# Mutating a minibinder against a DndE family protein

The surface this binder covered on its target, a DndE family protein from Erysipelotrichales, was built mostly from helices. They presented a stretch of leucines and isoleucines next to a cluster of aromatic rings, with polar and charged side chains scattered among them and in the adjoining loops. A 66-residue minibinder laid its first helix along this surface, while its second helix reached the aromatic cluster.

All structures and outcomes here came from computation, and none was measured in an experiment.

Target sequence: MVQRIKISNKATDYLDKMQNKLHLSSKAAILRICISLSLNDSTLLNGTFLYDNNNGFDISLDTLFGDYSVFFEGLIKNHYKKEMTDKEYVEQVIGHIERGIVILYGEFATTNTTHELIKRLVDDYR

Starting binder: VKLSEKEKKERLDLEIDYLLLKRLKKILKKIIKSKKSSREEKEIARKYVEKAEKIMDKIEEELRKN

Structure prediction before any mutation:
């Protein structure tokens, strides 16, 4: 089953700015990093990131995760320790992107080079 | 050998994927160590750590070639 997500205009603006400055060819790669950052937070998401009119960047889950889909499906479902419907899974993916992109942009905004950013994300305190 | 701008972007994308896998592996290792994780969850997490390590090895090899 091919499912799609759409993120907020704010998240899209952050994504575009980071992709341009970091010279990355893949928005999906950035979004995967965002999800990994959000999954490090033990606080459960409860729908605050789900807007009726998310009108930003649109991507299929297949393209978003690529070869890493089994990692993300397993980790997201394990994070909540219960069964999820497909709709709940999609909502969690969007939520992790929205929470994680704020974290990543915060790190991005205080770095001058791509290698500095990568080093911070490798050396995180968690 | 001089790398094109496309090749430089492809190498950077590999470095980002390596970073991703390092982060996913760390999360998986927390699951393995957690007393809240079932035996089955820990076993699955160990298999995914191994999968992540194999992919990371392939990325390292690709980066050495380029």
């Amino acid at each position: 089953m091919v499912q799609r997500i759409k993120i907020s205009n704010k998240a899209t603006d952050y994504l575009d700015k980071m992709q341009n400055k970091l010279h990355l060819s893949s928005k999906a790669a950035i979004l995967r990093i965002c999800i990994s950052l959000s999954l490090n937070d033990s606080t459960l998401l409860n729908g605050t990131f789900l807007y009726d009119n998310n009108n930003g960047f649109d991507i299929s889950l297949d393209t978003l995760f690529g070869d890493y889909s089994v990692f993300f499906e397993g980790l997201i479902k394990n994070h909540y320790k219960k069964e999820m419907t497909d709709k709940e899974y999609v909502e969690q993916v969007i939520g992790h992107i929205e929470r994680g992109i704020v974290i990543l942009y915060g790190e991005f905004a205080t770095t001058n080079t791509t290698h500095e950013l990568i080093k911070r994300l490798v050396d995180d305190y968690r | 050998v001089k790398l094109s701008e496309k090749e430089k972007k492809e190498r950077l994308d590999l470095e980002i994927d390596y970073l991703l896998l390092k982060r996913l592996k760390k999360i998986l290792k927390k699951i393995i160590k957690s007393k809240k994780s079932s035996r089955e969850e820990k076993e699955i997490a160990r298999k995914y750590v191994e999968k992540a390590e194999k992919i990371m090895d392939k990325i390292e090899e690709e980066l050495r070639k380029n």

Each variant added one mutation to the incumbent, the best design up to that point, and was compared with it. Mutations were always in the binder.

## Variant 1: L19->Y

Introducing L19->Y gave looser predicted binding. In the starting design, this first-helix leucine nestled against the target's I33, I118, L121 and V122, an entirely aliphatic patch. Tyrosine kept most of those neighbors but lost I118. Elsewhere, binder K9 left target H23 and binder I55 left target Y68. A rigid ring with a polar tip probably fitted the patch less well than leucine, which was retained.

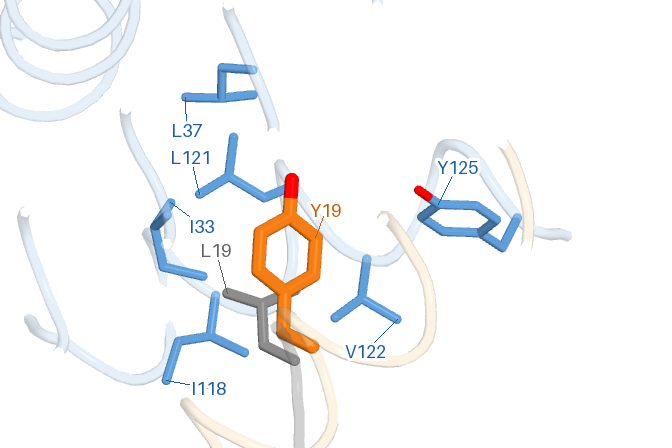
L19->Y near target I33, I118, L121 and V122, with the old side chain in gray, the new one in orange and target residues in blue. Dashes in these pictures mark polar contacts in a single prediction; a bond that most other predictions lack is treated as absent in the text.

## Variant 2: I55->M

I55->M likely made the binder tighter than the incumbent, according to the prediction. Position 55, on the second helix, rested against target Y68 and F71 both before and after, so no new partner explained the gain. Methionine is unbranched and flexible, and its sulfur often sits favorably against aromatic rings, so it may have settled more comfortably on the same surface. This variant became the incumbent.

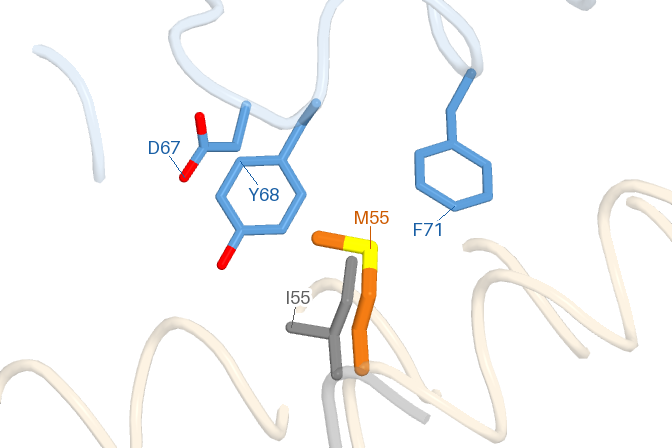
I55->M beside target D67, Y68 and F71.

## Variant 3: E41->Y

The E41->Y change was about neutral for modelled binding. The glutamate, on the second helix, had formed a salt bridge with target K81, whereas tyrosine leaned on target N78. The salt bridge between binder R23 and target D124 also disappeared. Either the new packing offset these losses or the charge pairs were worth little, as is common where water competes for them. E41 stayed.

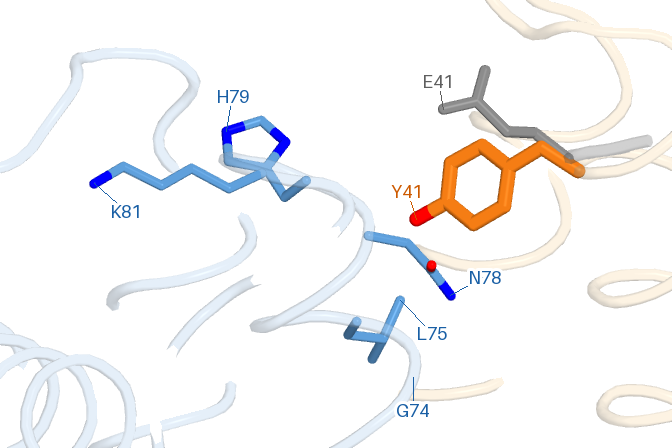
E41->Y near target L75, N78 and K81.

## Variant 4: K26->A

With K26->A, predicted binding stayed put. The lysine, on the first helix, had lain against target D124, and alanine touched the neighboring Y125 instead. Removing a positive charge and most of a side chain at no clear cost suggested that this position carried little of the load. The mutation was not kept.

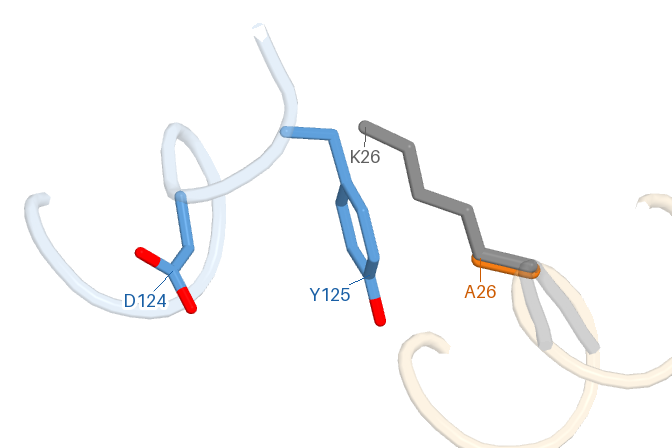
K26->A beside target D124 and Y125.

## Variant 5: R23->E

Once R23->E was present, the binder's computed hold on the target loosened sharply. From the first helix, arginine had packed against target S36 and L37, made hydrogen bonds to S36 and the backbone of L121, and paired with D124. Glutamate only grazed target S36 and N40, and binder K26 lost its contact with D124 too. The shorter side chain probably left this surface uncovered while placing a negative charge near the target's aspartate. Arginine remained.

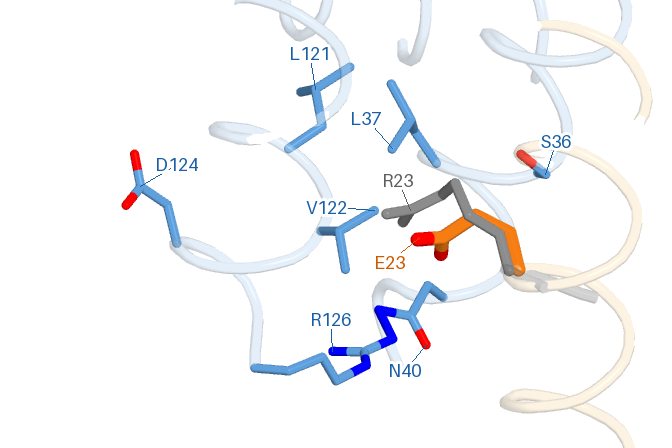
R23->E among target S36, L37, N40, L121 and D124.

## Variant 6: D13->S

After D13->S, the expected affinity was about the same. The first-helix aspartate had made a hydrogen bond to S25 in a target loop, while serine found no lasting partner. Target D124 also lost its salt bridge with binder R23 and its packing with binder K26. These interactions appeared dispensable, but dropping them brought no gain, and the incumbent stood.

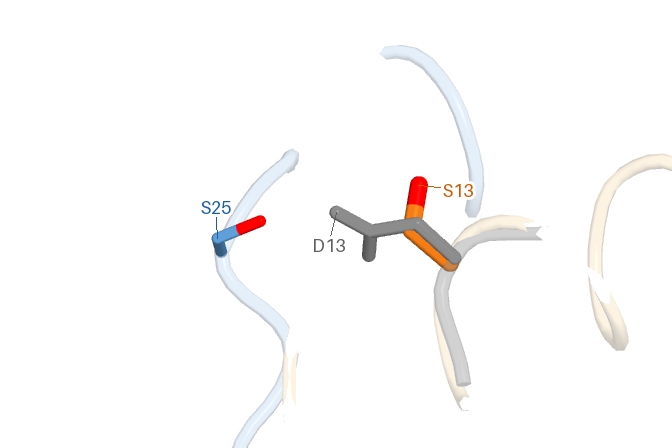
D13->S next to target S25.

## Variant 7: K36->M

Putting in K36->M left predicted binding steady. This residue sat in a binder loop and only brushed target K81, whether as lysine or methionine. Binder R23's salt bridge and K26's packing with target D124 again dropped out. Position 36 was probably too remote for a hydrophobic side chain to bury useful surface, and the lysine was retained.

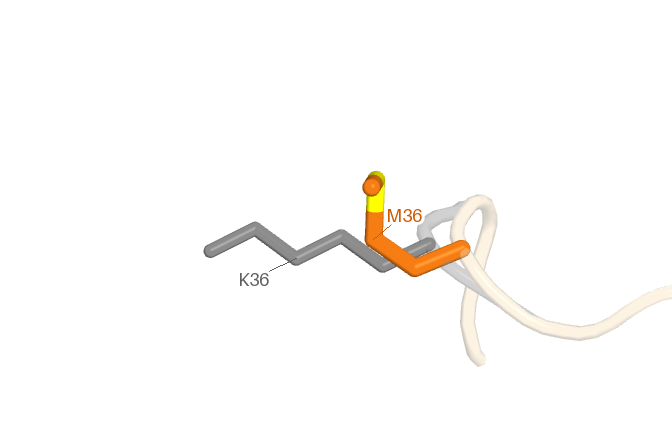
K36->M, with no target residue near enough to be drawn.

## Variant 8: L20->M

L20->M was predicted to make a looser binder than the incumbent. The leucine projected from the first helix into the middle of the interface, meeting target R32, I33, Y68 and F72. Methionine met the same residues, but contacts around it shifted. Binder L24 gained target L75, while binder R23 lost its hydrogen bond to target S36 and binder L28 lost target F71.

Leucine's branched shape may have suited this site better, and a flexible methionine generally costs more to hold in place. The residue that had helped at position 55 was not adopted here.

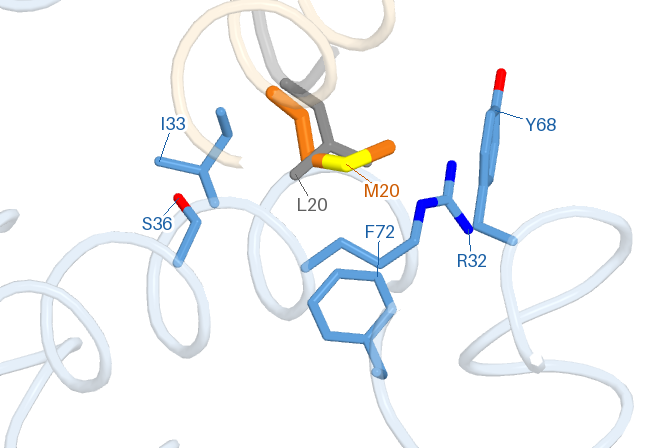
L20->M among target R32, I33, S36, Y68 and F72.

## Variant 9: Y48->Q

The Y48->Q change made little difference to computed binding. On the second helix, tyrosine had covered target V70 and F71. Glutamine still lay against F71 and made a hydrogen bond to the backbone of V70, which plausibly compensated for the missing ring. It was not carried forward.

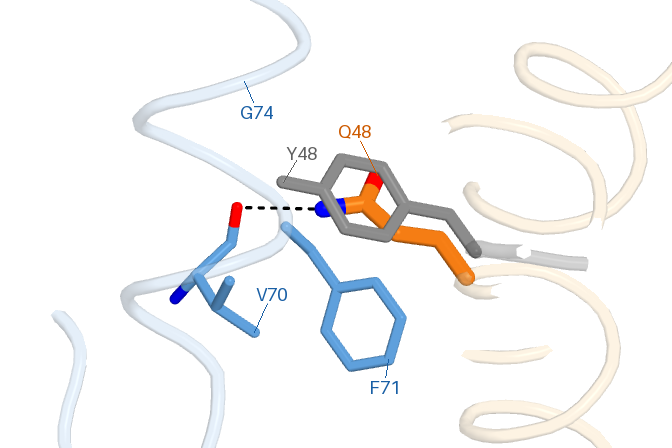
Y48->Q beside target V70, F71 and G74.

## Variant 10: Y48->H

With Y48->H, predicted binding went up. Histidine rested on target V70 and F71 just as tyrosine had, so the contacts alone did not explain the improvement. One possibility is that a smaller ring preserved a flat face for F71 while fitting the available space more easily. H48 joined M55 in the new incumbent.

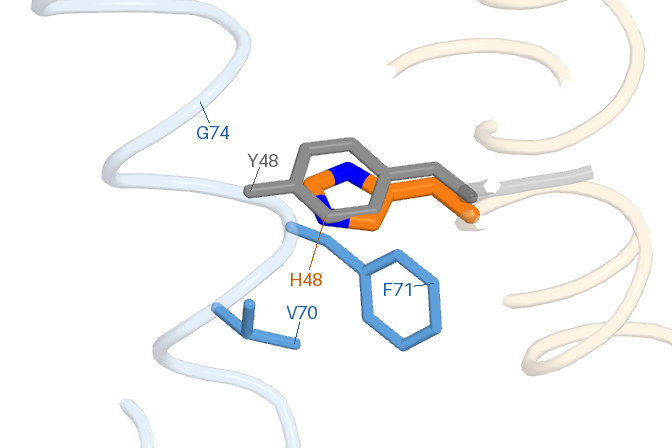
Y48->H beside target V70, F71 and G74.

## Variant 11: K26->F

With K26->F in place, the binder's modelled grip held about level. In this incumbent the lysine both touched target D124 and formed a salt bridge with it. Phenylalanine exchanged those interactions for packing against target Y125. Since a small alanine and a large ring had fared alike, position 26 seemed tolerant of quite different side chains. Lysine stayed.

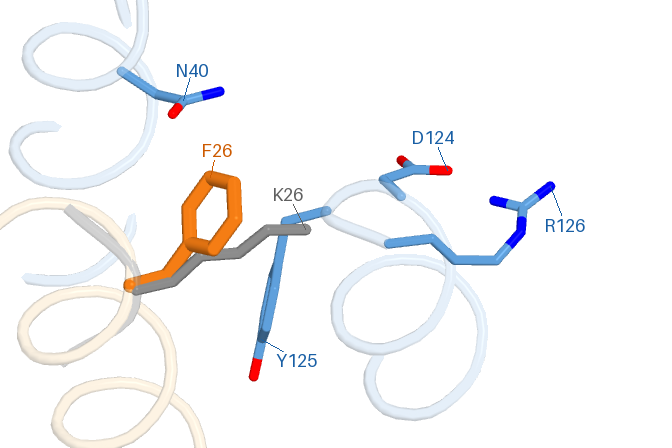
K26->F near target N40, D124, Y125 and R126.

## Variant 12: R23->E

After R23->E, now made in the design carrying H48, the predicted affinity was lower. Arginine's packing and its hydrogen bonds to target S36 and the L121 backbone gave way to glancing contacts with S36, L37, N40 and L121. Binder I27 and K30 gained interactions with target N40, but these did not rescue the variant.

The penalty was milder than before, perhaps because of those additions or because this incumbent's arginine had no salt bridge with target D124 to lose. Glutamate was again discarded.

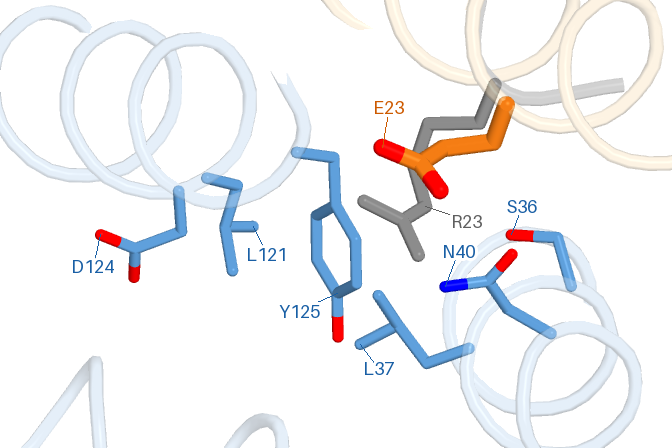
R23->E near target S36, L37, N40, L121 and D124.

## Variant 13: R23->I

Introducing R23->I produced roughly steady binding in the prediction. Isoleucine could not make arginine's side-chain hydrogen bonds, but it sat against target S36 and Y125. Binder K26 also reached Y125, binder I27 moved from target S36 to N40, and binder L20 lost target F72.

Neither a positive charge nor those hydrogen bonds therefore seemed essential at position 23. Glutamate's trouble more likely came from its negative charge and poor packing. With no gain from isoleucine, arginine was kept.

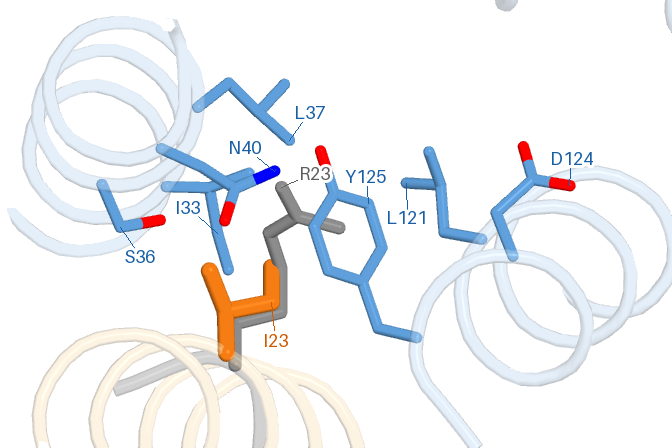
R23->I among target S36, L37, L121 and Y125.

## Variant 14: M55->W

M55->W yielded what was expected to be a looser binder than the incumbent. Methionine had spanned target Y68 and F71, whereas tryptophan lay against D67 and Y68. Both isoleucine and methionine had reached F71, so trading that hydrophobic ring for an acidic loop residue was a plausible cause of the decline. M55 remained.

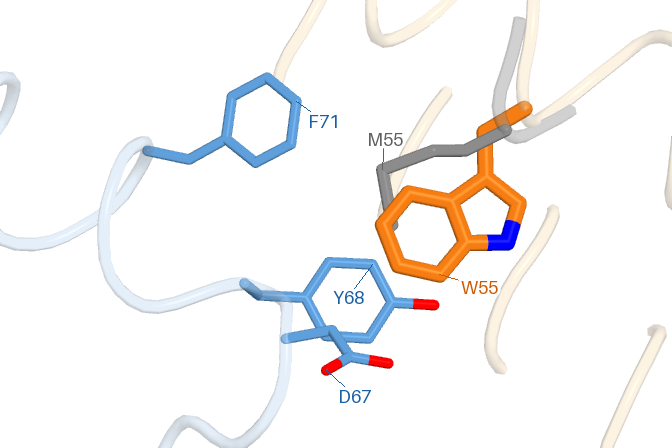
M55->W beside target D67, Y68 and F71.

## Variant 15: R23->W

The R23->W change hurt predicted binding badly. Tryptophan pressed against target L37, N40, L121 and Y125, but gave up S36 and arginine's hydrogen bonds. Binder K26 gained a hydrogen bond to the target's Y125 backbone, binder I27 shifted from target S36 to N40, and binder I16 lost target I118.

Because isoleucine had managed without arginine's hydrogen bonds, bulk was the likelier problem: the large ring may have disturbed how the first helix sat. The incumbent was unchanged.

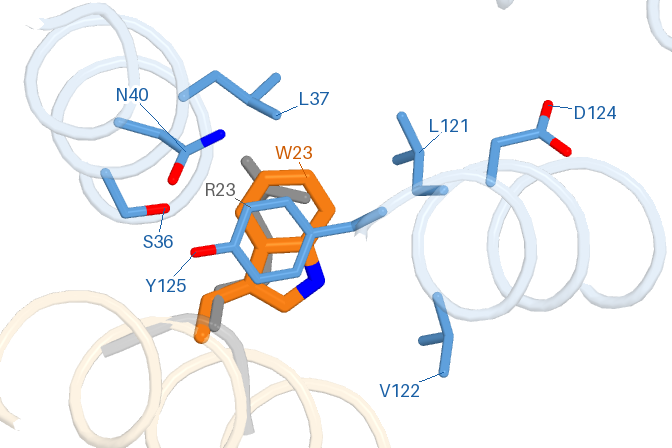
R23->W among target S36, L37, N40, L121 and Y125.

## Variant 16: L19->W

With L19->W, computed binding fell steeply. Tryptophan kept all of leucine's target partners and added L37, while binder I31 and E41 picked up target N78. However, binder L20 lost target I33, R23 lost its hydrogen bond to the target's L121 backbone, and binder I27 lost target S36.

As with tyrosine, a larger ring seemed a poor match for this aliphatic patch, here apparently making its own contacts at the expense of its neighbors. Leucine stayed.

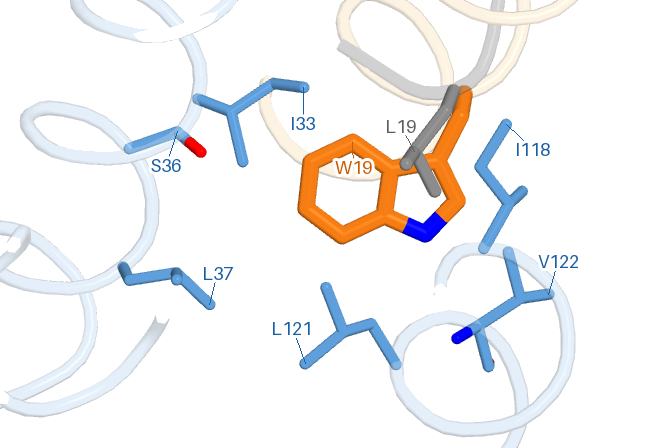
L19->W among target I33, L37, I118, L121 and V122.

## Variant 17: H48->V

Once H48->V was present, the binder's predicted hold slackened greatly. Histidine had reached both target V70 and F71, but valine touched only F71. Tyrosine, glutamine and histidine had each engaged V70 in some way, so valine was probably too short. Its branching close to the backbone is also less favorable in a helix. Histidine was retained.

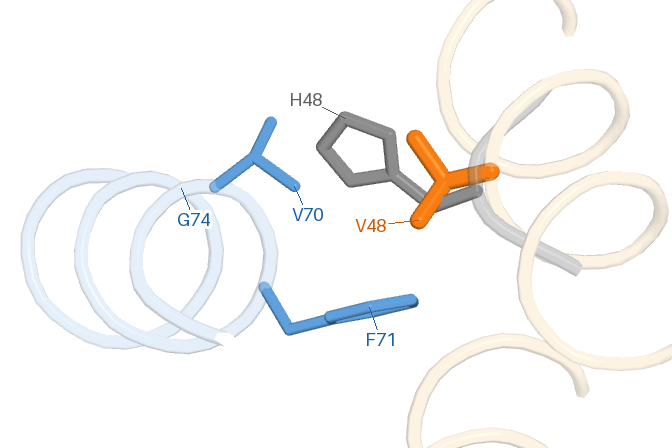
H48->V beside target V70, F71 and G74.

## The final design

The best design overall was variant 10, carrying Y48->H + I55->M. It was predicted to bind better than the starting design, and its interface was modelled with confidence.

Final binder: VKLSEKEKKERLDLEIDYLLLKRLKKILKKIIKSKKSSREEKEIARKHVEKAEKMMDKIEEELRKN

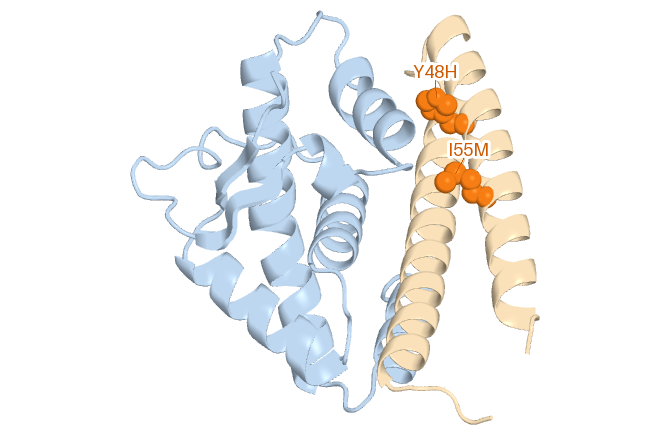
The whole final complex, with the target in pale blue, the binder in pale orange and the side chains from Y48->H + I55->M as orange spheres.

## What this target wanted from a binder

The predictions favored a first helix with a closely fitted aliphatic face. Binder L19 covered the target's I33, I118, L121 and V122, and binder L20 linked I33 to the target's aromatic cluster. Leucine beat every replacement tried at these positions. Binder I16, L21 and L24 extended that face, and D17 paired with target R32, although their importance was not tested.

Both gains came on the second helix, around target F71, without any change of partners. Position 48 favored a side chain that reached both V70 and F71, with histidine the best of those tried. Position 55 favored a flexible methionine across Y68 and F71.

Back on the first helix, position 23 accepted arginine or isoleucine, both of which packed against target S36. Binder positions 13, 26, 36 and 41 tolerated the mutations tried but offered no gain. The predictions argued against large aromatic rings at 19, methionine at 20, glutamate or tryptophan at 23, valine at 48 and tryptophan at 55. On this surface, they favored a close fit over added bulk.